# Mutating a nanobody against YukD

Target, bacterial YukD: MEDSEKVIVNFVNENNGKRHELEIPLNITAKALVTALNKAYNLQIDEANENECYMACEQPIAFLKGNRVLEDFGVRNGSTIIFGRK

Starting nanobody, numbered sequentially along the chain: EVQLVESGGGLVQPGGSLRLSCAASGFSLGSTYAIGWVRRAPGKGEELVARIFPKYGITSYADSVKGRFTISADISKNTAYLQMNSLRVEDTAVYYCARSKFFGDYGGLDADYWGQGTLVTVSS

Structure prediction before any mutation:
């Protein structure tokens, strides 16, 4: 788990309009990323609720959820990860 | 008892490099806390320069240090690091390691534990 590739992404919280540039490893699962951001930014996502435990992604267009790793979704430098679609 | 002990500060010429360490005890860096480096210079307020969420390997940086500083953690050694490259005179400050519940805690004021600080002086 030590030599994972990291990429630079933008995390956008549409509920408060804030944007954060983050470096994230590609070898974590989408669920781990959602859980990490939920904790890191106090987003108050109910992690047991499958209808809430996801985030949208652009470049590529995807819904990040579940147990596949971010690399398999195609997350890459410049991807945007979005919480709070309104 | 939670403790954070910084080391690695010193005097360096502009363009030089330093590596700061933050040895944690009383909790695991593999837990759900974030670790941040905050610096204070005379006549300036606090600046959060870098953060890491060690459990997940997620990091972020202040614009003033992007591309020059790298934060990392070694969970097996329970230690966080700040690699500072291409140092400038304006990087001169006391650097503090801090623990926080939330990654979005700018300035480290909501941090629950702080280290003693380590002085970095960048001078020609």

All structures and binding outcomes described here were computed, and none was measured.

## The loops facing the target's helix and strand

The first mutant, A34I in CDR1, was judged highly beneficial to predicted binding. The binder's Ala34 had made no consistent contact, whereas Ile34 rested against Ala40 in the target's helix, probably filling space that a methyl group could not reach. The binder's Ser60 also gained a hydrogen bond to the backbone of target Glu21. This mutant became the incumbent, the design on which further mutations were made.

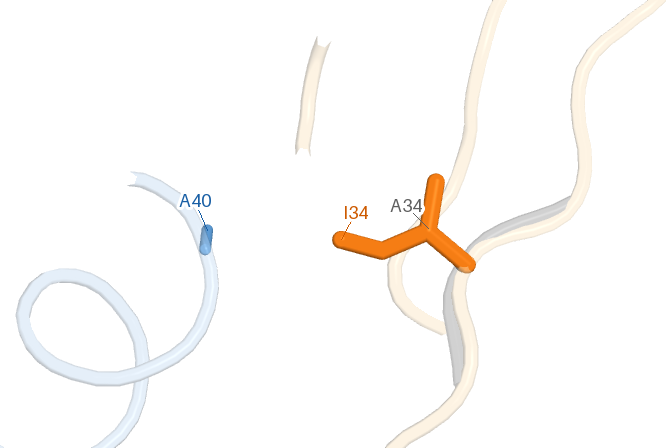
A34I beside target Ala40, with the old side chain in gray, the new one in orange and the target in blue. Only one of the repeated predictions is pictured each time, with dashes for its possible hydrogen bonds; the text goes by what most predictions agree on, which may be fewer bonds.

With F103W in CDR3, the binder's predicted hold loosened sharply. Like the phenylalanine, Trp103 lay against target Leu22, Ala40 and Tyr41 and shared a backbone hydrogen bond with Ala40. However, the binder's Phe102 lost contact with target Ala40, and the Ser60 hydrogen bond disappeared. The larger ring may have fitted only by displacing its neighbors.

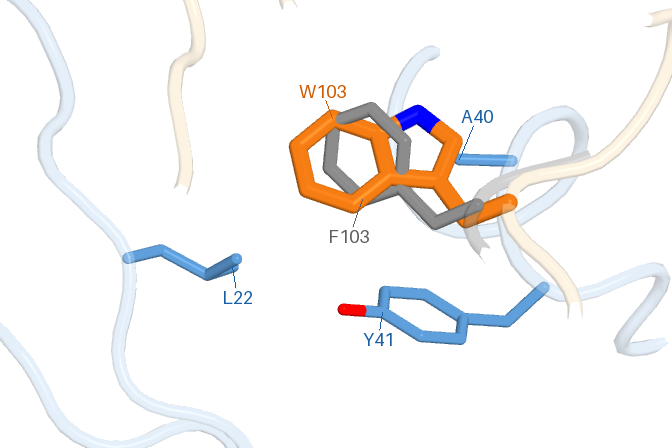
F103W with target Leu22, Ala40 and Tyr41.

Y106R, also in CDR3, left the modelled complex about as stable as before. The binder's Tyr106 had only grazed target Glu21, and the arginine found no lasting partner. An opposite charge in the vicinity was evidently not enough to produce a salt bridge, and the incumbent kept its tyrosine.

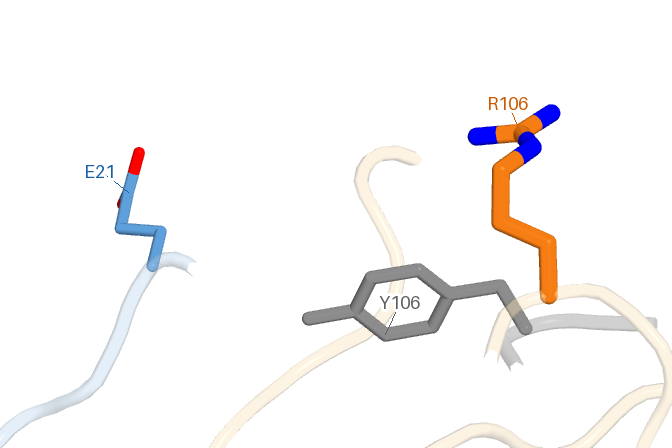
Y106R with target Glu21.

Following F53I in CDR2, the binder was predicted to bind far more weakly. Its Phe53 had covered Ala36, Lys39 and Ala40 on the target's helix, while isoleucine only brushed the alanines. The binder also lost the Ser60 hydrogen bond and the contact of Phe103 with target Leu22. Alanines leave a helix surface fairly flat, which probably suited a broad ring better than a short, branched chain.

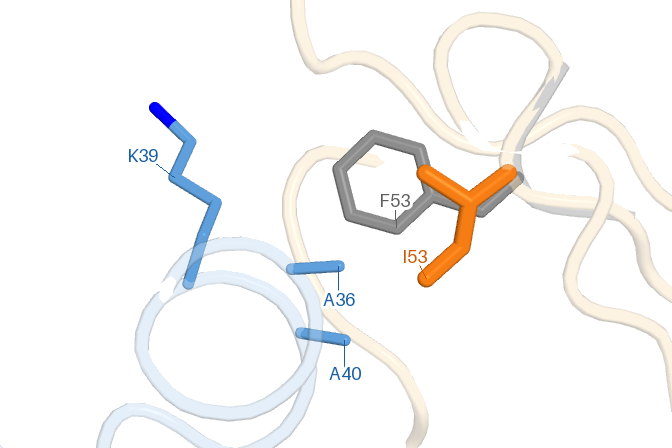
F53I with target Ala36, Lys39 and Ala40.

The T59W mutant was expected to bind much less tightly than the incumbent. Thr59 in CDR2 had paired backbone to backbone with Glu23 on the target's strand and made a further hydrogen bond to it. Tryptophan kept the pairing and leaned on target Lys6 and Glu23, but gave up the extra bond.

The hydrogen bonds from binder Gly57 to target Lys6 and from Ser60 to target Glu21 went too, and the binder's Asp63 came near the similarly charged Glu21. New packing, including binder Tyr56 on target Thr35, apparently could not offset this disturbance along the strand.

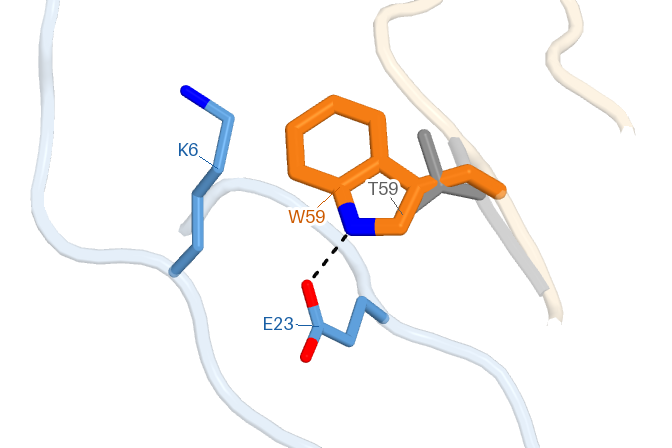
T59W with target Lys6 and Glu23.

## The charged rim and the CDR2 contacts

The predicted verdict on T32G with D105P was detrimental. In CDR1, glycine removed the contact of Thr32 with target Lys39, and in CDR3, proline removed the salt bridge from Asp105 to target Lys18. The binder's Tyr106 settled against that lysine, while the Ser60 hydrogen bond was lost. Each mutation took away a contact, so the cost could not be assigned to either.

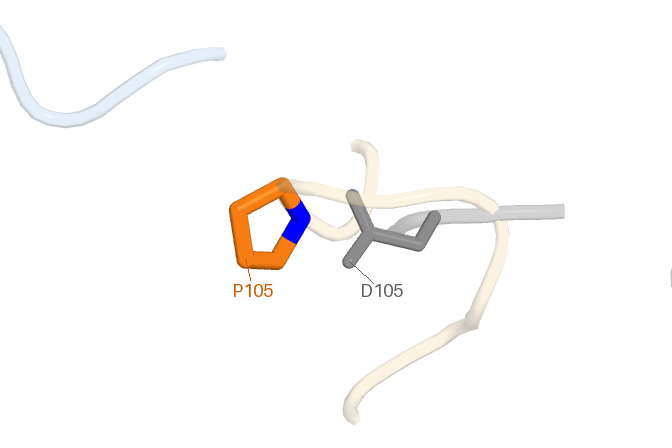
D105P, with the previous binder overlaid on the new pose and no target residue drawn.

With I58N and Y106F together, the computed grip on the target slackened greatly. The mutant could not be placed reliably, so its contacts were unknown. In the incumbent, Ile58 had sat against target Leu22 and Ile24, whereas Tyr106 hardly reached the target. Putting a polar amide on that hydrophobic patch was the likelier cause, although I58N was not tested alone.

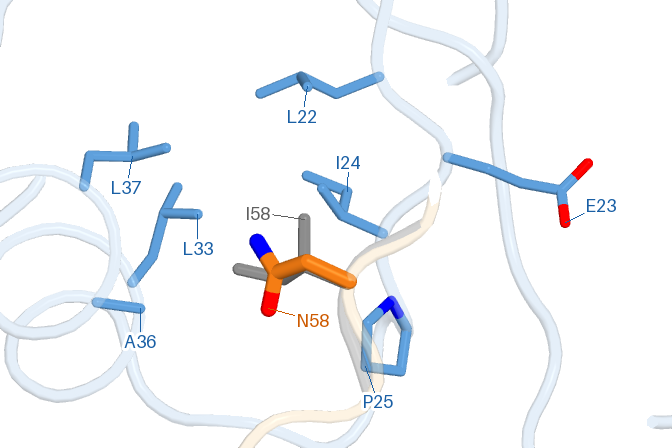
I58N overlaid on the incumbent's pose, with target residues including Leu22, Ile24, Leu33 and Ala36.

D105Y destabilized the predicted complex. The binder's Asp105 had formed a salt bridge with target Lys18, and the tyrosine made no persistent contact in its place. The Ser60 hydrogen bond was again absent. As a single mutation, this suggested that the negative charge at position 105 was useful and that a ring was no substitute.

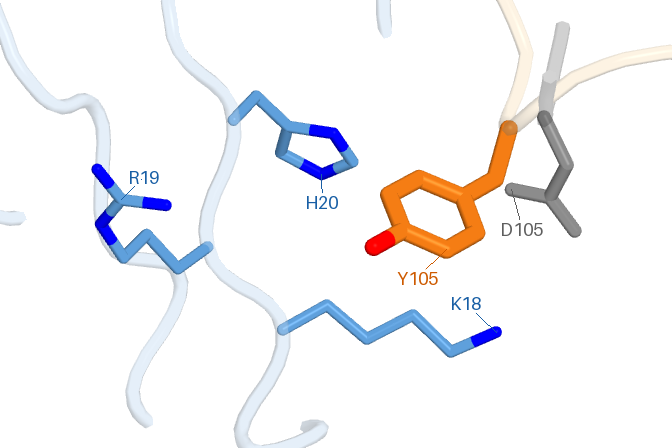
D105Y with target Lys18, Arg19 and His20.

After Y56V and F102Y, modelled binding was weaker. The binder's Tyr56 had spanned target Ala32 and Ala36, but valine reached only Ala36. Tyr102 kept the phenylalanine's contacts with target Ala40 and Asn42. Elsewhere, the binder's Asp105 gained packing against target Lys18, and Ser60 lost its hydrogen bond. Reduced coverage of the helix was a plausible cause, though the new hydroxyl at position 102 may have contributed.

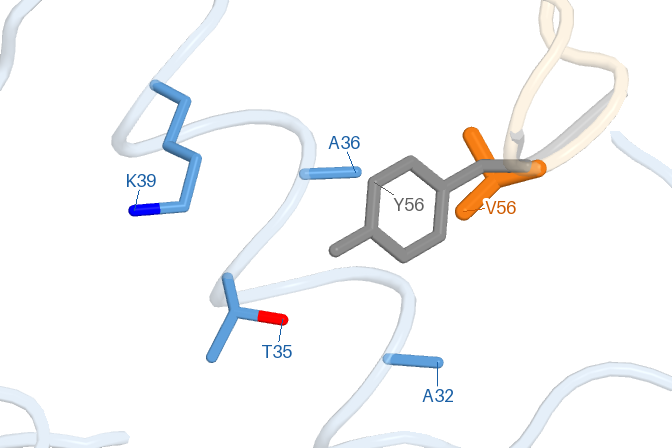
Y56V with target Ala32, Thr35, Ala36 and Lys39.

## Around target Lys39 and Ala40

The mutant carrying F53H and K101R was predicted to bind far less tightly than the incumbent. No dependable bound arrangement emerged. The binder's Lys101 had only skimmed target Lys39 and Ala40, while Phe53 had lain across the helix. Alongside F53I, the result suggested a need for a large hydrophobic ring at position 53, which the smaller, more polar histidine would not meet. An effect of K101R could not be excluded.

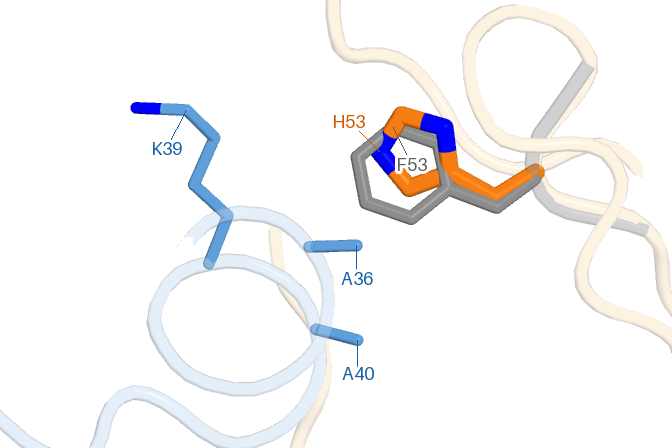
F53H overlaid on the incumbent's pose, with target Ala36, Lys39 and Ala40.

I34P with S100T was judged strongly detrimental to computed binding. Pro34 lost the contact that the binder's isoleucine had made with target Ala40, and position 100 in CDR3 had no regular contact as either serine or threonine. Proline also restricts the backbone and lacks an amide hydrogen, so it may have distorted the base of CDR1, but the two mutations were not separated.

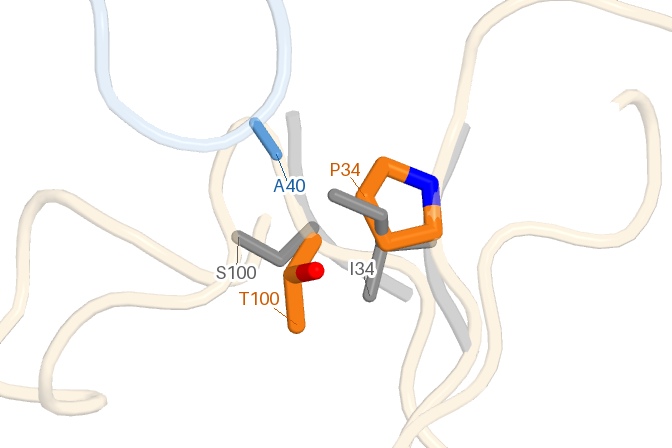
I34P and S100T with target Ala40.

With T32D and G107S, the binder's predicted hold tightened. Its Asp32 kept the threonine's packing against target Lys39 and added a salt bridge to it, although the binder's positively charged Lys55 now also lay near that lysine. Position 107 in CDR3 made no sustained contact before or after. The salt bridge was the most plausible source of the gain, but no mutant isolated it. Both mutations joined A34I in the new incumbent.

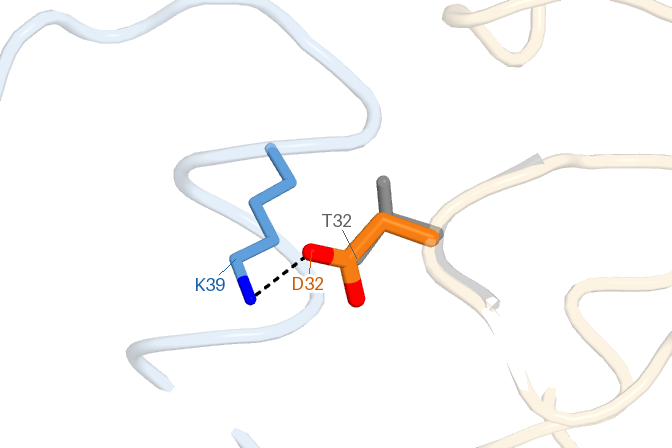
T32D with target Lys39.

I34L combined with F102Q made the modelled complex less stable. The binder's Leu34 still met target Ala40, but Gln102 only brushed target Lys39, Ala40 and Asn42, where phenylalanine had packed against the latter two. The binder's Phe103 came away from target Leu22, and the Ser60 hydrogen bond was lost. Either the missing ring or the altered branching at position 34 could have loosened this cluster.

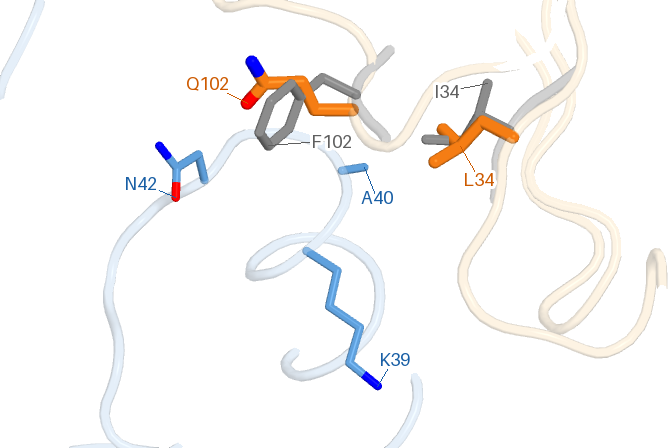
F102Q and I34L with target Lys39, Ala40 and Asn42.

Following I34L and G104R, the binder was expected to bind more weakly. Leu34 again touched target Ala40, while Arg104 in CDR3 made only glancing contact with target His20 and Tyr41. The binder lost the Asp105 salt bridge, the Ser60 hydrogen bond and the packing of Phe103 on target Leu22. The last two losses occurred in both I34L mutants, casting suspicion on leucine, although replacing a flexible glycine could also have reshaped CDR3.

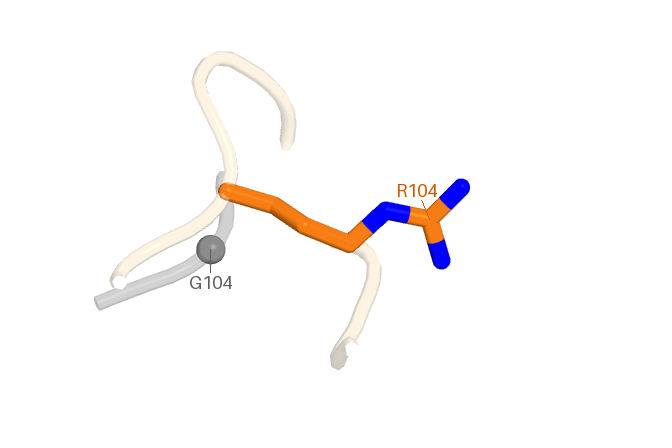
G104R, with no target residue near enough to be drawn.

## The aromatic contacts and the strand pairing

The Y56F mutant was predicted to bind about as tightly as the incumbent and was not carried forward. The binder's Phe56 still covered target Ala32 and Ala36 and also reached Thr35, while its Lys55 no longer sat close to target Lys39. With the ring preserved, the tyrosine's hydroxyl appeared dispensable.

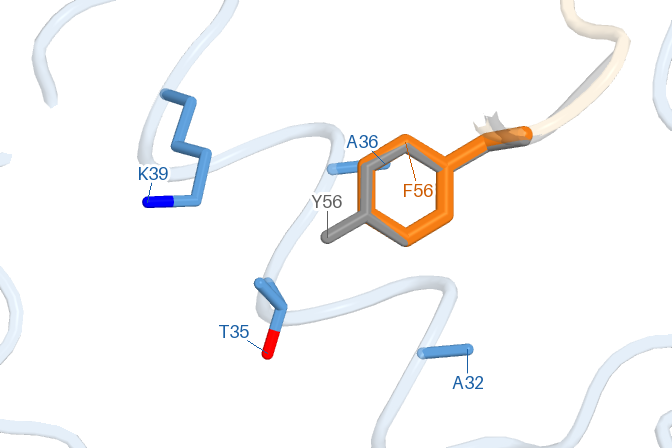
Y56F with target Ala32, Thr35, Ala36 and Lys39.

For F103Y, the computed verdict was detrimental. The binder's Tyr103 retained the contacts with target Leu22, Ala40 and Tyr41, including the backbone hydrogen bond. As with F103W, however, the binder's Phe102 left target Ala40 and the Ser60 hydrogen bond vanished. This site seemed poorly suited to a ring larger or more polar than that of phenylalanine.

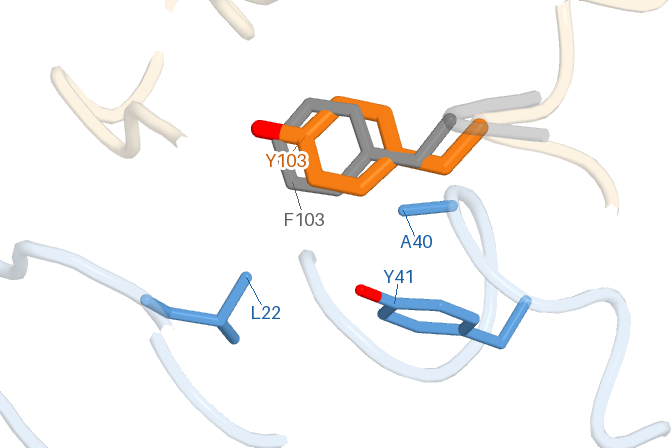
F103Y with target Leu22, Ala40 and Tyr41.

With T59R, the predicted hold was essentially unchanged, and the incumbent kept Thr59. Arginine preserved the backbone pairing with target Glu23 and packed against Glu23 and Lys6, despite sharing the lysine's charge. The threonine's additional hydrogen bond and the bond from binder Gly57 to target Lys6 were lost. T59W had lost these too, so its penalty more likely arose from the rigid, bulky ring and the accompanying changes near target Glu21.

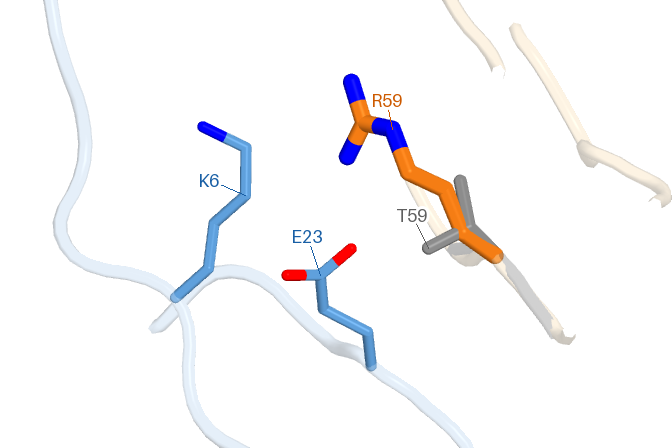
T59R with target Lys6 and Glu23.

F102W with F103M left the stability of the modelled complex about the same, and neither was kept. The binder's Trp102 touched target Asn42 but no longer Ala40. Met103 kept the backbone hydrogen bond to target Ala40 and packed only against Tyr41. The contacts did not explain why this reduced packing was tolerated.

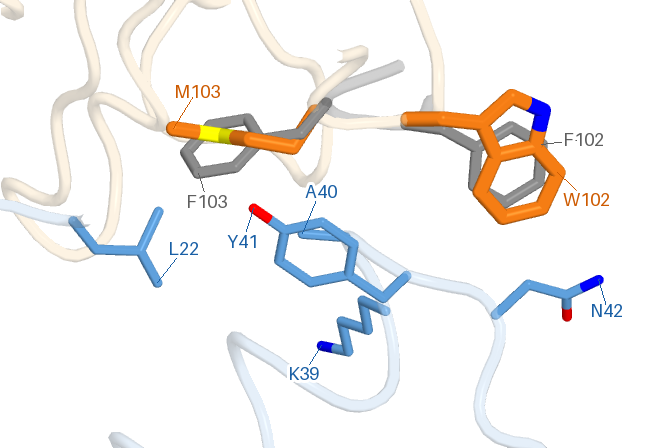
F103M and F102W with target Leu22, Lys39, Ala40, Tyr41 and Asn42.

Following Y56T, predicted binding was far weaker, and no trustworthy position on the target was found for the mutant. The binder's Tyr56 had covered target Ala32 and Ala36, a surface that a short, polar side chain would struggle to span. A need for the ring fitted both the tolerance of phenylalanine and the poorer showing of the valine-containing mutant.

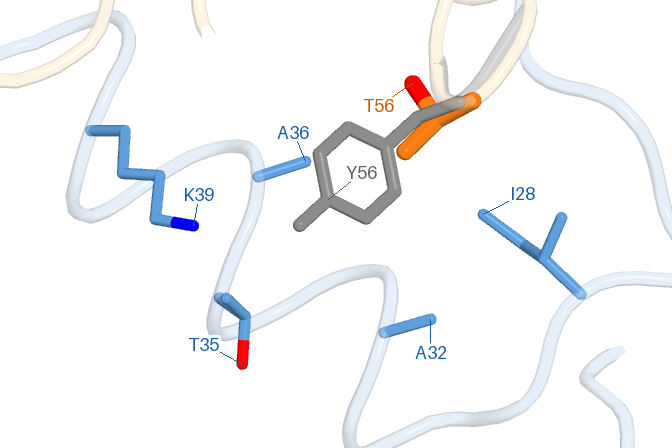
Y56T overlaid on the incumbent's pose, with target Ile28, Ala32, Thr35, Ala36 and Lys39.

## The whole interface

The best design carried A34I, T32D and G107S. It was predicted to bind far better than the starting nanobody, and its interface was modelled with confidence.

Final sequence: EVQLVESGGGLVQPGGSLRLSCAASGFSLGSDYIIGWVRRAPGKGEELVARIFPKYGITSYADSVKGRFTISADISKNTAYLQMNSLRVEDTAVYYCARSKFFGDYSGLDADYWGQGTLVTVSS

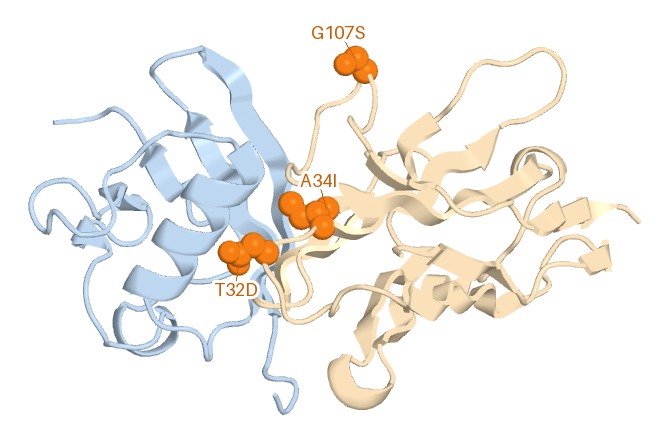
The final complex, with the target in pale blue, the binder in pale orange and the side chains that differ from the start as orange spheres.

On YukD's helix, the predictions favored hydrophobic cover for Ala32, Ala36 and Ala40. The binder supplied it with isoleucine at position 34, phenylalanine at 53, and tyrosine or phenylalanine at 56. Phenylalanines at binder positions 102 and 103 extended the cover to target Leu22, Tyr41 and Asn42, although a tryptophan and methionine pair did about as well.

Along the target's strand, the favored designs kept the binder's hydrophobic Ile58 against target Leu22 and Ile24, and paired the backbone of position 59, as threonine or arginine, with target Glu23. The binder's Ser60 hydrogen bond disappeared in many weaker mutants, even those altered in other loops, so it may have reflected how well the whole binder was seated. At the rim, the predictions favored acidic binder residues opposite target lysines, with Asp105 facing Lys18 and, less certainly, Asp32 facing Lys39.

The changes to avoid, according to the predictions, were smaller side chains at binder positions 53 and 56, tyrosine or tryptophan at 103, tryptophan at 59, and loss of the acid at 105. A polar residue at 58 and proline or leucine at 34 also looked unfavorable, though each was tested only alongside another mutation.